Redesigning a nanobody against a bacterial prevent-host-death family protein

The target is a bacterial prevent-host-death family protein: MFEANCLEEQPADIVARVMEEQSPCFVTAREGVRGVLVPLDEVYTEVLETHPRVINALMKDLVRPGKDMAMYCVQVSMTDEQDAIRFTDEEGEPVLALVGAMRFLRWLEEENDEDSEEP

The starting nanobody, numbered sequentially along its chain: EVQLVESGGGLVQAGGSLRLFCAASGFPVGDHHMAWLRQAPGKRREWVALIAPSGKLIYAKSVKDRFTISRDNAKNTVSLQMNSLKPEDTAIYFCAKTTLLSLNHPESWGQGTQVTVSS

Predicted starting complex, target first:
């Protein structure tokens, strides 16, 4: 399980690690405020689709030095984690998302414990 | 001891079909996320097909509608049917025991089986 603290690590380095490893990373913005950066593929797009609201944003804003990543972590942690953020690259390709940590963990448990209704 | 043994690879012309087999021992395949990953020359190993314990099937965008993952819990095997093969499908294919947290970094995988698609 990959973890990062966006107050101690540069946002660009955190994102680079997620993209290199193609694995989720739990990001702590401050005490009690956590999001999960997920690389968008056919598996993790499903967790994104469980959210009532998906906000579109740019990768360049996510990786910018400063508090933008921490602000996004606050956004996805609020309001029962109803919001997720989908990040696109310079060419408009969705490549990454940020979701609330508790909703992500619940999604993991549901995928491990339930029978599929698929044919 | 966990073991995974892939077989069924070979040389096939573009447009052709091939079926890969994976014999697992040391654990029941039905209790875990099982995946096929592939590694093309000069590229990273990446998942292409996944079967969840629930039976849910998920495919990478590049192989969707052409590849079918299946498992046989009684024989403890996992299979990959590959249709409409393309030269870009050329890779070493690995059967893996994995998780949703580490799809591209599986807990266990086999030695792999080579698939070569000629134009």
């Amino acid at each position: 399980m990959f973890e990062a603290n966006c107050l101690e690590e540069q946002p660009a380095d955190i994102v680079a690690r997620v993209m290199e490893e193609q694995s989720p990373c739990f990001v702590t913005a401050r005490e009690g405020v956590r999001g999960v950066l997920v690389p968008l593929d056919e598996v993790y797009t499903e967790v994104l689709e469980t959210h009532p609201r998906v906000i579109n944003a740019l990768m360049k804003d996510l990786v910018r030095p400063g508090k933008d990543m921490a602000m996004y972590c606050v956004q996805v942690s609020m309001t029962d984690e109803q919001d997720a953020i989908r990040f696109t690259d310079e060419e408009g390709e969705p490549v990454l998302a940020l979701v609330g940590a508790m909703r992500f963990l619940r999604w993991l448990e549901e995928e491990n414990d339930e029978d599929s209704e698929e044919p | 001891e966990v073991q995974l043994v892939e077989s069924g690879g070979g040389l096939v012309q573009a447009g052709g079909s091939l079926r890969l087999f994976c014999a697992a021992s040391g654990f029941p395949v039905g209790d875990h996320h099982m995946a096929w990953l592939r590694q093309a020359p000069g590229k990273r190993r990446e998942w292409v097909a996944l079967i969840a314990p629930s039976g849910k099937l998920i495919y990478a965008k590049s192989v969707k509608d052409r590849f079918t993952i299946s498992r046989d819990n009684a024989k403890n095997t996992v299979s990959l049917q590959m249709n409409s093969l393309k030269p870009e499908d050329t890779a070493i294919y690995f059967c893996a025991k994995t998780t949703l947290l580490s799809l591209n970094h599986p807990e266990s995988w086999g030695q792999g089986t080579q698939v070569t698609v000629s134009s």

All structures and binding effects here are computational predictions, not experimental measurements.

Q: What happens when the binder takes A52K in CDR2 and L103I in CDR3?

A: Predicted affinity rises, and this design becomes the parent, the running best on which swaps are made. Ala52 has no steady contact, whereas Lys52 forms salt bridges with target Glu46 and Glu111. Ile103 rests against target Val43 and Tyr44 as leucine did. Binder Leu100 loses contact with target Leu108, and binder Leu101 with target Phe104. Charge pairing plausibly drives the gain, though neither swap is tested alone.

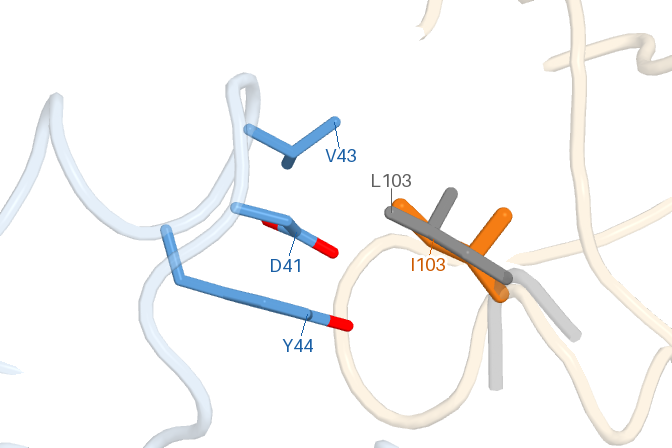
L103I beside target Asp41, Val43 and Tyr44, with the old side chain gray, the new one orange and target residues blue. Dashes in these pictures mark polar contacts in a single prediction; only those that persist from model to model count as bonds in the text.

Q: How do L100F and S102A, both in CDR3, fare?

A: They greatly underperform the parent in silico. Leu100 nestles against target Trp107 and Glu111 while its backbone hydrogen-bonds to target Tyr44; Ser102 only grazes target Ser23 and Tyr44. The variant cannot be placed reliably, so crowding by the phenylalanine ring is only a guess.

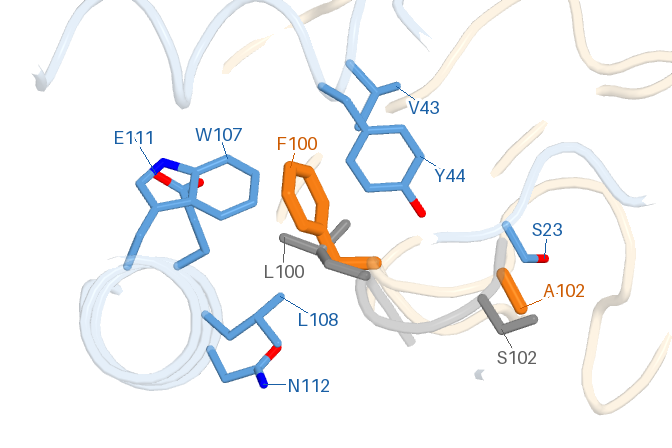
L100F and S102A with target Ser23, Tyr44, Trp107 and Glu111.

Q: What about H33S in CDR1 with N104F in CDR3?

A: Predicted affinity falls sharply. In the parent, His33 leans on target Asn112, and Asn104 hydrogen-bonds to the backbone of target Gln22. Serine has less reach and phenylalanine's side chain cannot make that bond, so either may hurt, but no dependable pose emerges to check.

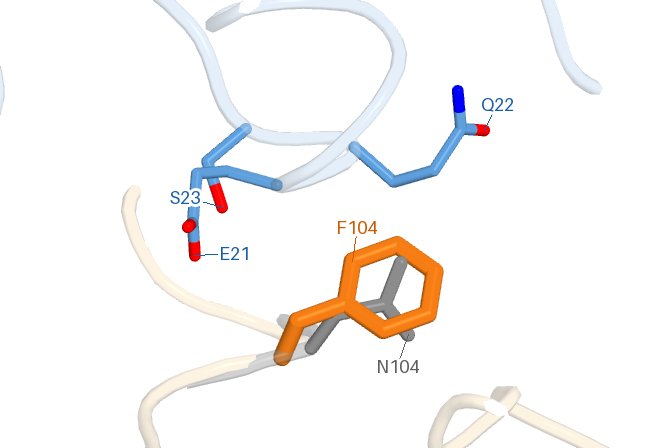
N104F near target Glu21, Gln22 and Ser23.

Q: Suppose CDR3 takes S102N and I103F?

A: The pair is predicted to impair binding. Ser102 contributes little contact, but Ile103 sits against target Val43 and Tyr44. That patch may suit an aliphatic side chain better than a ring, although the variant's placement is uncertain and either swap could be responsible.

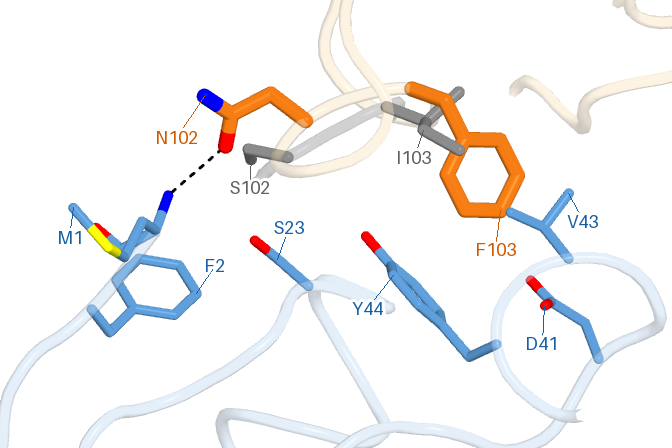
S102N and I103F with target Ser23, Val43 and Tyr44.

Q: What does L100M do by itself in CDR3?

A: It underperforms in silico, with no trustworthy bound arrangement. Methionine is hydrophobic too, so the result suggests that leucine's branched shape matters against target Trp107 and Glu111.

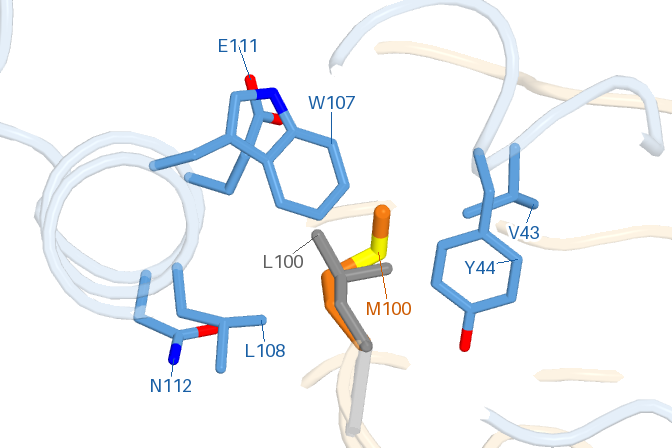
L100M beside target Tyr44, Trp107 and Glu111.

Q: What follows from H33N in CDR1 and Y59N in CDR2?

A: Predicted affinity is about unchanged, and the parent stays. Asn33 hydrogen-bonds to target Asn112 where histidine simply lay against it, and either residue at 59 just brushes target Glu42. Binder Lys61 gains a backbone hydrogen bond to target Glu42 and binder Leu100 regains target Leu108, while binder Leu101 loses target Met1. New hydrogen bonds need not bring a net gain.

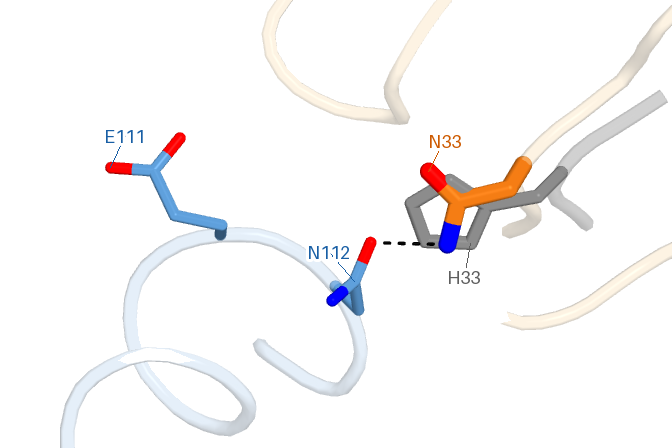
H33N near target Glu111 and Asn112.

Q: How about S54L in CDR2 with L101I in CDR3?

A: The variant roughly matches the parent in silico and is not kept. Leu54 reaches target Glu114, where serine had no steady partner. Ile101 keeps leucine's contacts with target Met1 and Leu108 but loses Phe26, so gain and loss may cancel.

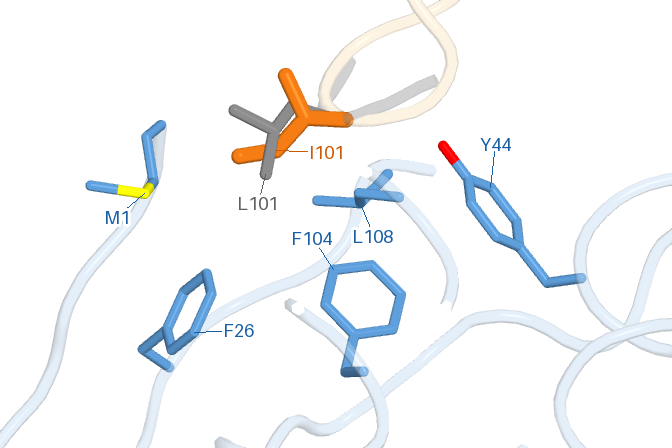
L101I with target Met1, Phe26 and Leu108.

Q: What if CDR3 takes L101R alone?

A: The swap is predicted to improve binding and enters the parent. Arg101 still lies against target Met1 and Leu108, though not Phe26. Binder Ser102 and His105 gain hydrogen bonds to the backbones of target Met1 and Glu21, respectively, while binder His33 leaves target Asn112. Arginine's long stem may preserve packing while its charge suits the target's acidic tail, although this model shows no salt bridge from it.

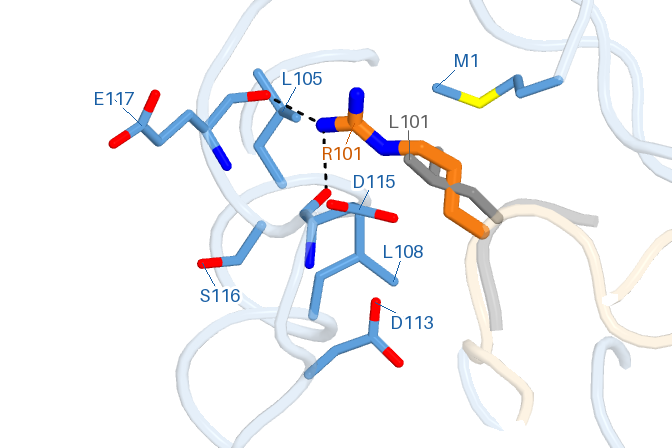
L101R among target Met1, Leu108, Asp113 and Asp115.

Q: Where do L100E and N104T in CDR3 lead?

A: Predicted affinity falls steeply. The parent's Leu100 contacts target Trp107 and Glu111, with its backbone bonded to target Tyr44 and Asp113. Glutamate there could be repelled by those acids, and Thr104 could lose asparagine's bond to the backbone of target Gln22. Both are inferences, since the variant's position is unresolved.

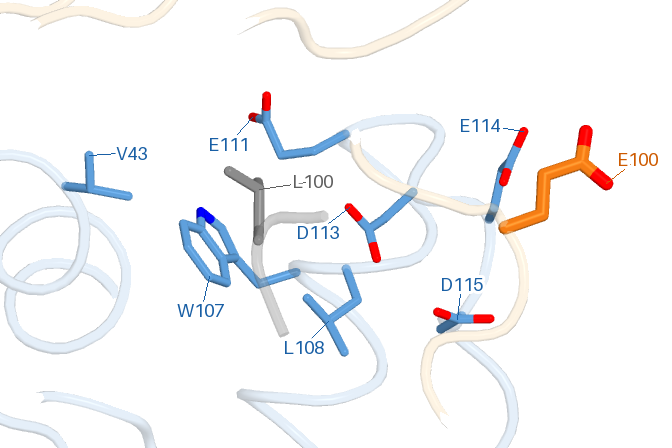
L100E, laid onto the parent's pose, near target Trp107, Glu111 and Asp113.

Q: What comes of L50V in CDR2 with R101S in CDR3?

A: This variant underperforms in silico. Val50 gives up leucine's faint touch on target Val43, and binder Ile103 stops packing against target Tyr44. Ser101 still meets target Met1 and Leu108 but lacks arginine's charge and length, which may contribute.

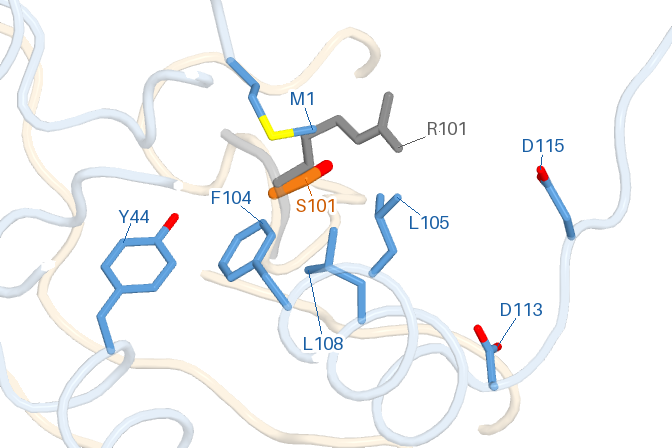
R101S with target Met1, Tyr44 and Leu108.

Q: And R101N alone, in the same CDR3 position?

A: Predicted affinity falls. Asn101 retains contact with target Met1 and Leu108, but the binder shifts on the target. Touching those residues seems insufficient, and arginine's reach and charge probably add something that a short, neutral side chain cannot.

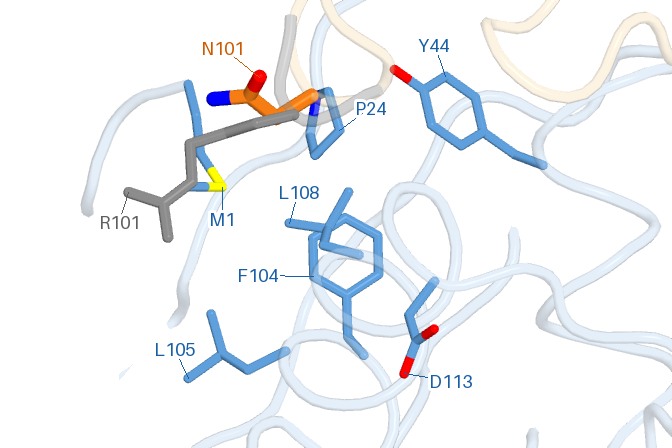
R101N near target Met1, Pro24 and Leu108.

Q: What is the effect of P53L in CDR2 and S102K in CDR3?

A: They outperform the parent in silico, and both are carried forward. Leu53, like proline, only skims target Glu111 and Asn112. Lys102 surrenders serine's hydrogen bond to the backbone of target Met1 and merely brushes target Ser23 and Tyr44. These contacts do not explain the gain, though extra positive charge may suit so acidic a target.

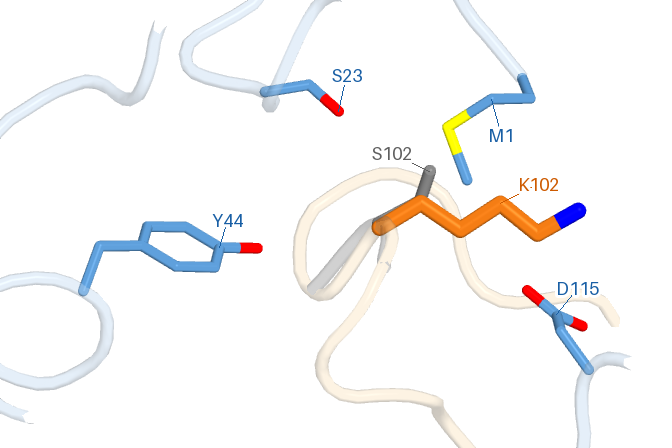
S102K with target Met1, Ser23, Tyr44 and Asp115.

Q: How does the binder respond to L53K and L57I in CDR2?

A: Predicted affinity rises, making this the parent. Where leucine hardly made contact, Lys53 lies along target Asn112 and hydrogen-bonds to its backbone. Position 57 has no steady contact either way. Binder Arg44 and Ile58 gain packing against target Gln22 and Glu46, respectively, and the backbone of binder Lys61 bonds to target Glu42. The fit appears to tighten broadly, but the trial does not separate the swaps.

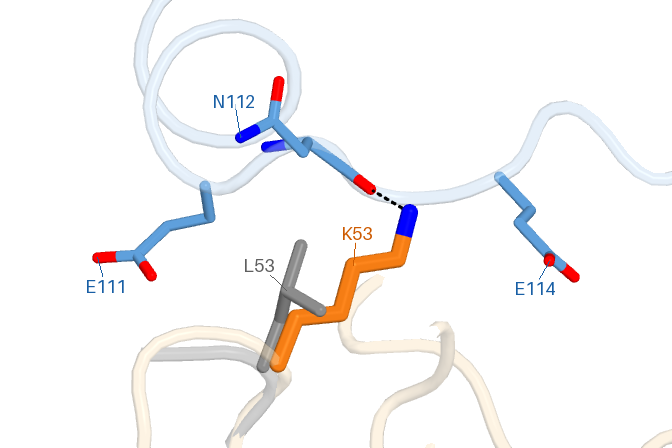
L53K beside target Glu111, Asn112 and Glu114.

Q: What happens with I58D in CDR2 and R101P in CDR3?

A: They are predicted to impair binding severely. Ile58 rests on target Glu42, Val43 and Glu46, and aspartate puts a negative charge close to those glutamates. In this parent, Arg101 forms salt bridges with target Asp113 and Asp115. Pro101 loses them, instead touching target Met1, Pro24 and Leu108 and making a backbone bond to Tyr44. Binder His32 loses target Glu114, and binder His33 trades target Asp113 for Asn112. Both swaps likely worsen the charge match.

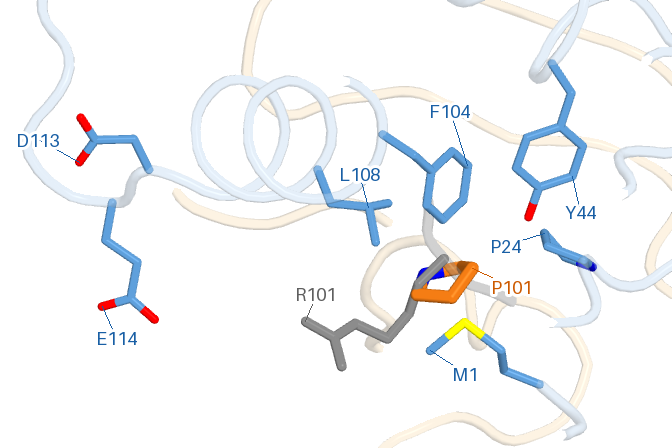
R101P among target Met1, Pro24, Tyr44, Leu108 and Asp113.

Q: Suppose the swaps are H33Y in CDR1 and T99N in CDR3?

A: The design underperforms by a wide margin in silico. The parent's His33 hydrogen-bonds to target Asp113 and the backbone of Glu111, while Thr99 lightly touches target Asp113 and Glu114. Tyrosine may be too large for that network, but there is no reliable pose to show it.

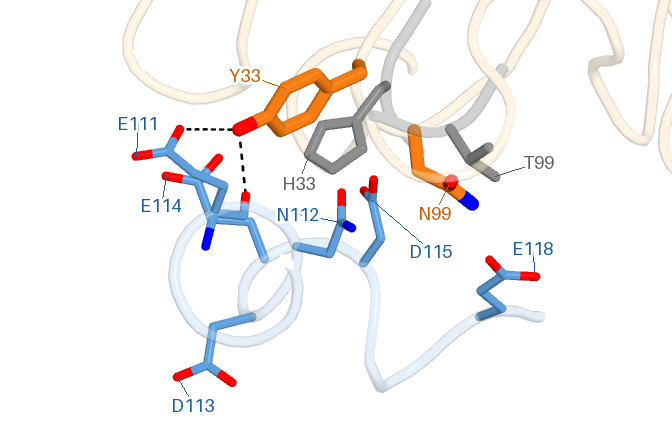
H33Y and T99N with target Glu111, Asp113 and Glu114.

Q: What do Y59F in CDR2 and K97G in CDR3 bring?

A: Predicted affinity falls a long way, and the complex cannot be modelled with confidence. Tyr59 only grazes target Glu42, as Lys97 does target Glu114, so contacts explain little. Glycine removes a positive charge and might loosen the base of CDR3.

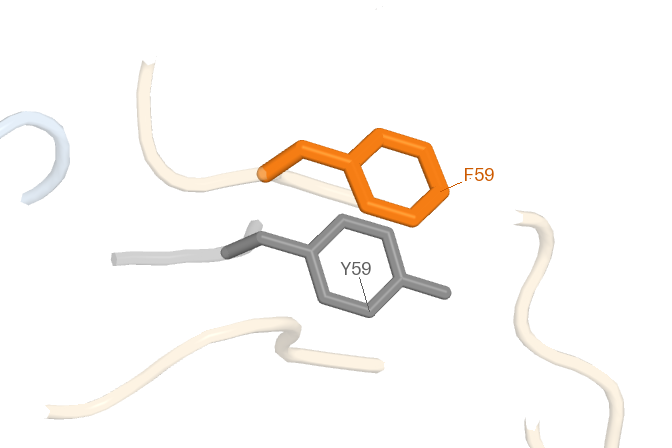
Y59F, with no target residue close enough to be drawn.

The best design overall carries A52K, P53K, L57I, L101R, S102K and L103I. It far outperforms the starting nanobody in silico, with a confidently predicted interface.

Its sequence: EVQLVESGGGLVQAGGSLRLFCAASGFPVGDHHMAWLRQAPGKRREWVALIKKSGKIIYAKSVKDRFTISRDNAKNTVSLQMNSLKPEDTAIYFCAKTTLRKINHPESWGQGTQVTVSS

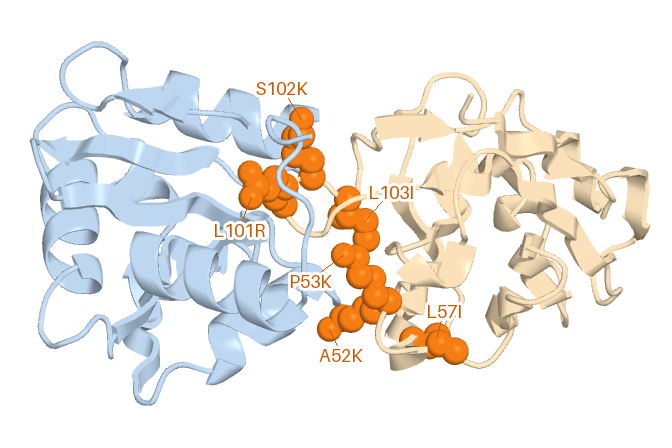
The final complex, with the target pale blue, the binder pale orange and side chains that differ from the start as orange spheres.

The predictions favor a binder with aliphatic packing surrounded by positive charge. Binder Leu100 meets target Trp107, Ile103 meets target Tyr44, and Trp47 and Ile58 cover target Glu42 and Val43. Binder Lys52 and Lys56 pair with target Glu46, Lys52 also reaches target Glu111, and Arg101 engages target Asp113 and Asp115. Hydrogen bonds complete the interface, running from binder His32, His33 and Lys53 to the target's Glu111 to Glu114 stretch, and from binder Asn104 and His105 to target Gln22 and Glu21.

The clearest predicted warnings are against methionine at binder position 100 and asparagine at 101, each tested alone. Paired swaps also argue, less directly, against acids at 58 or 100, bulky aromatic rings at 33, 100, 103 or 104, serine or proline at 101, and glycine at 97.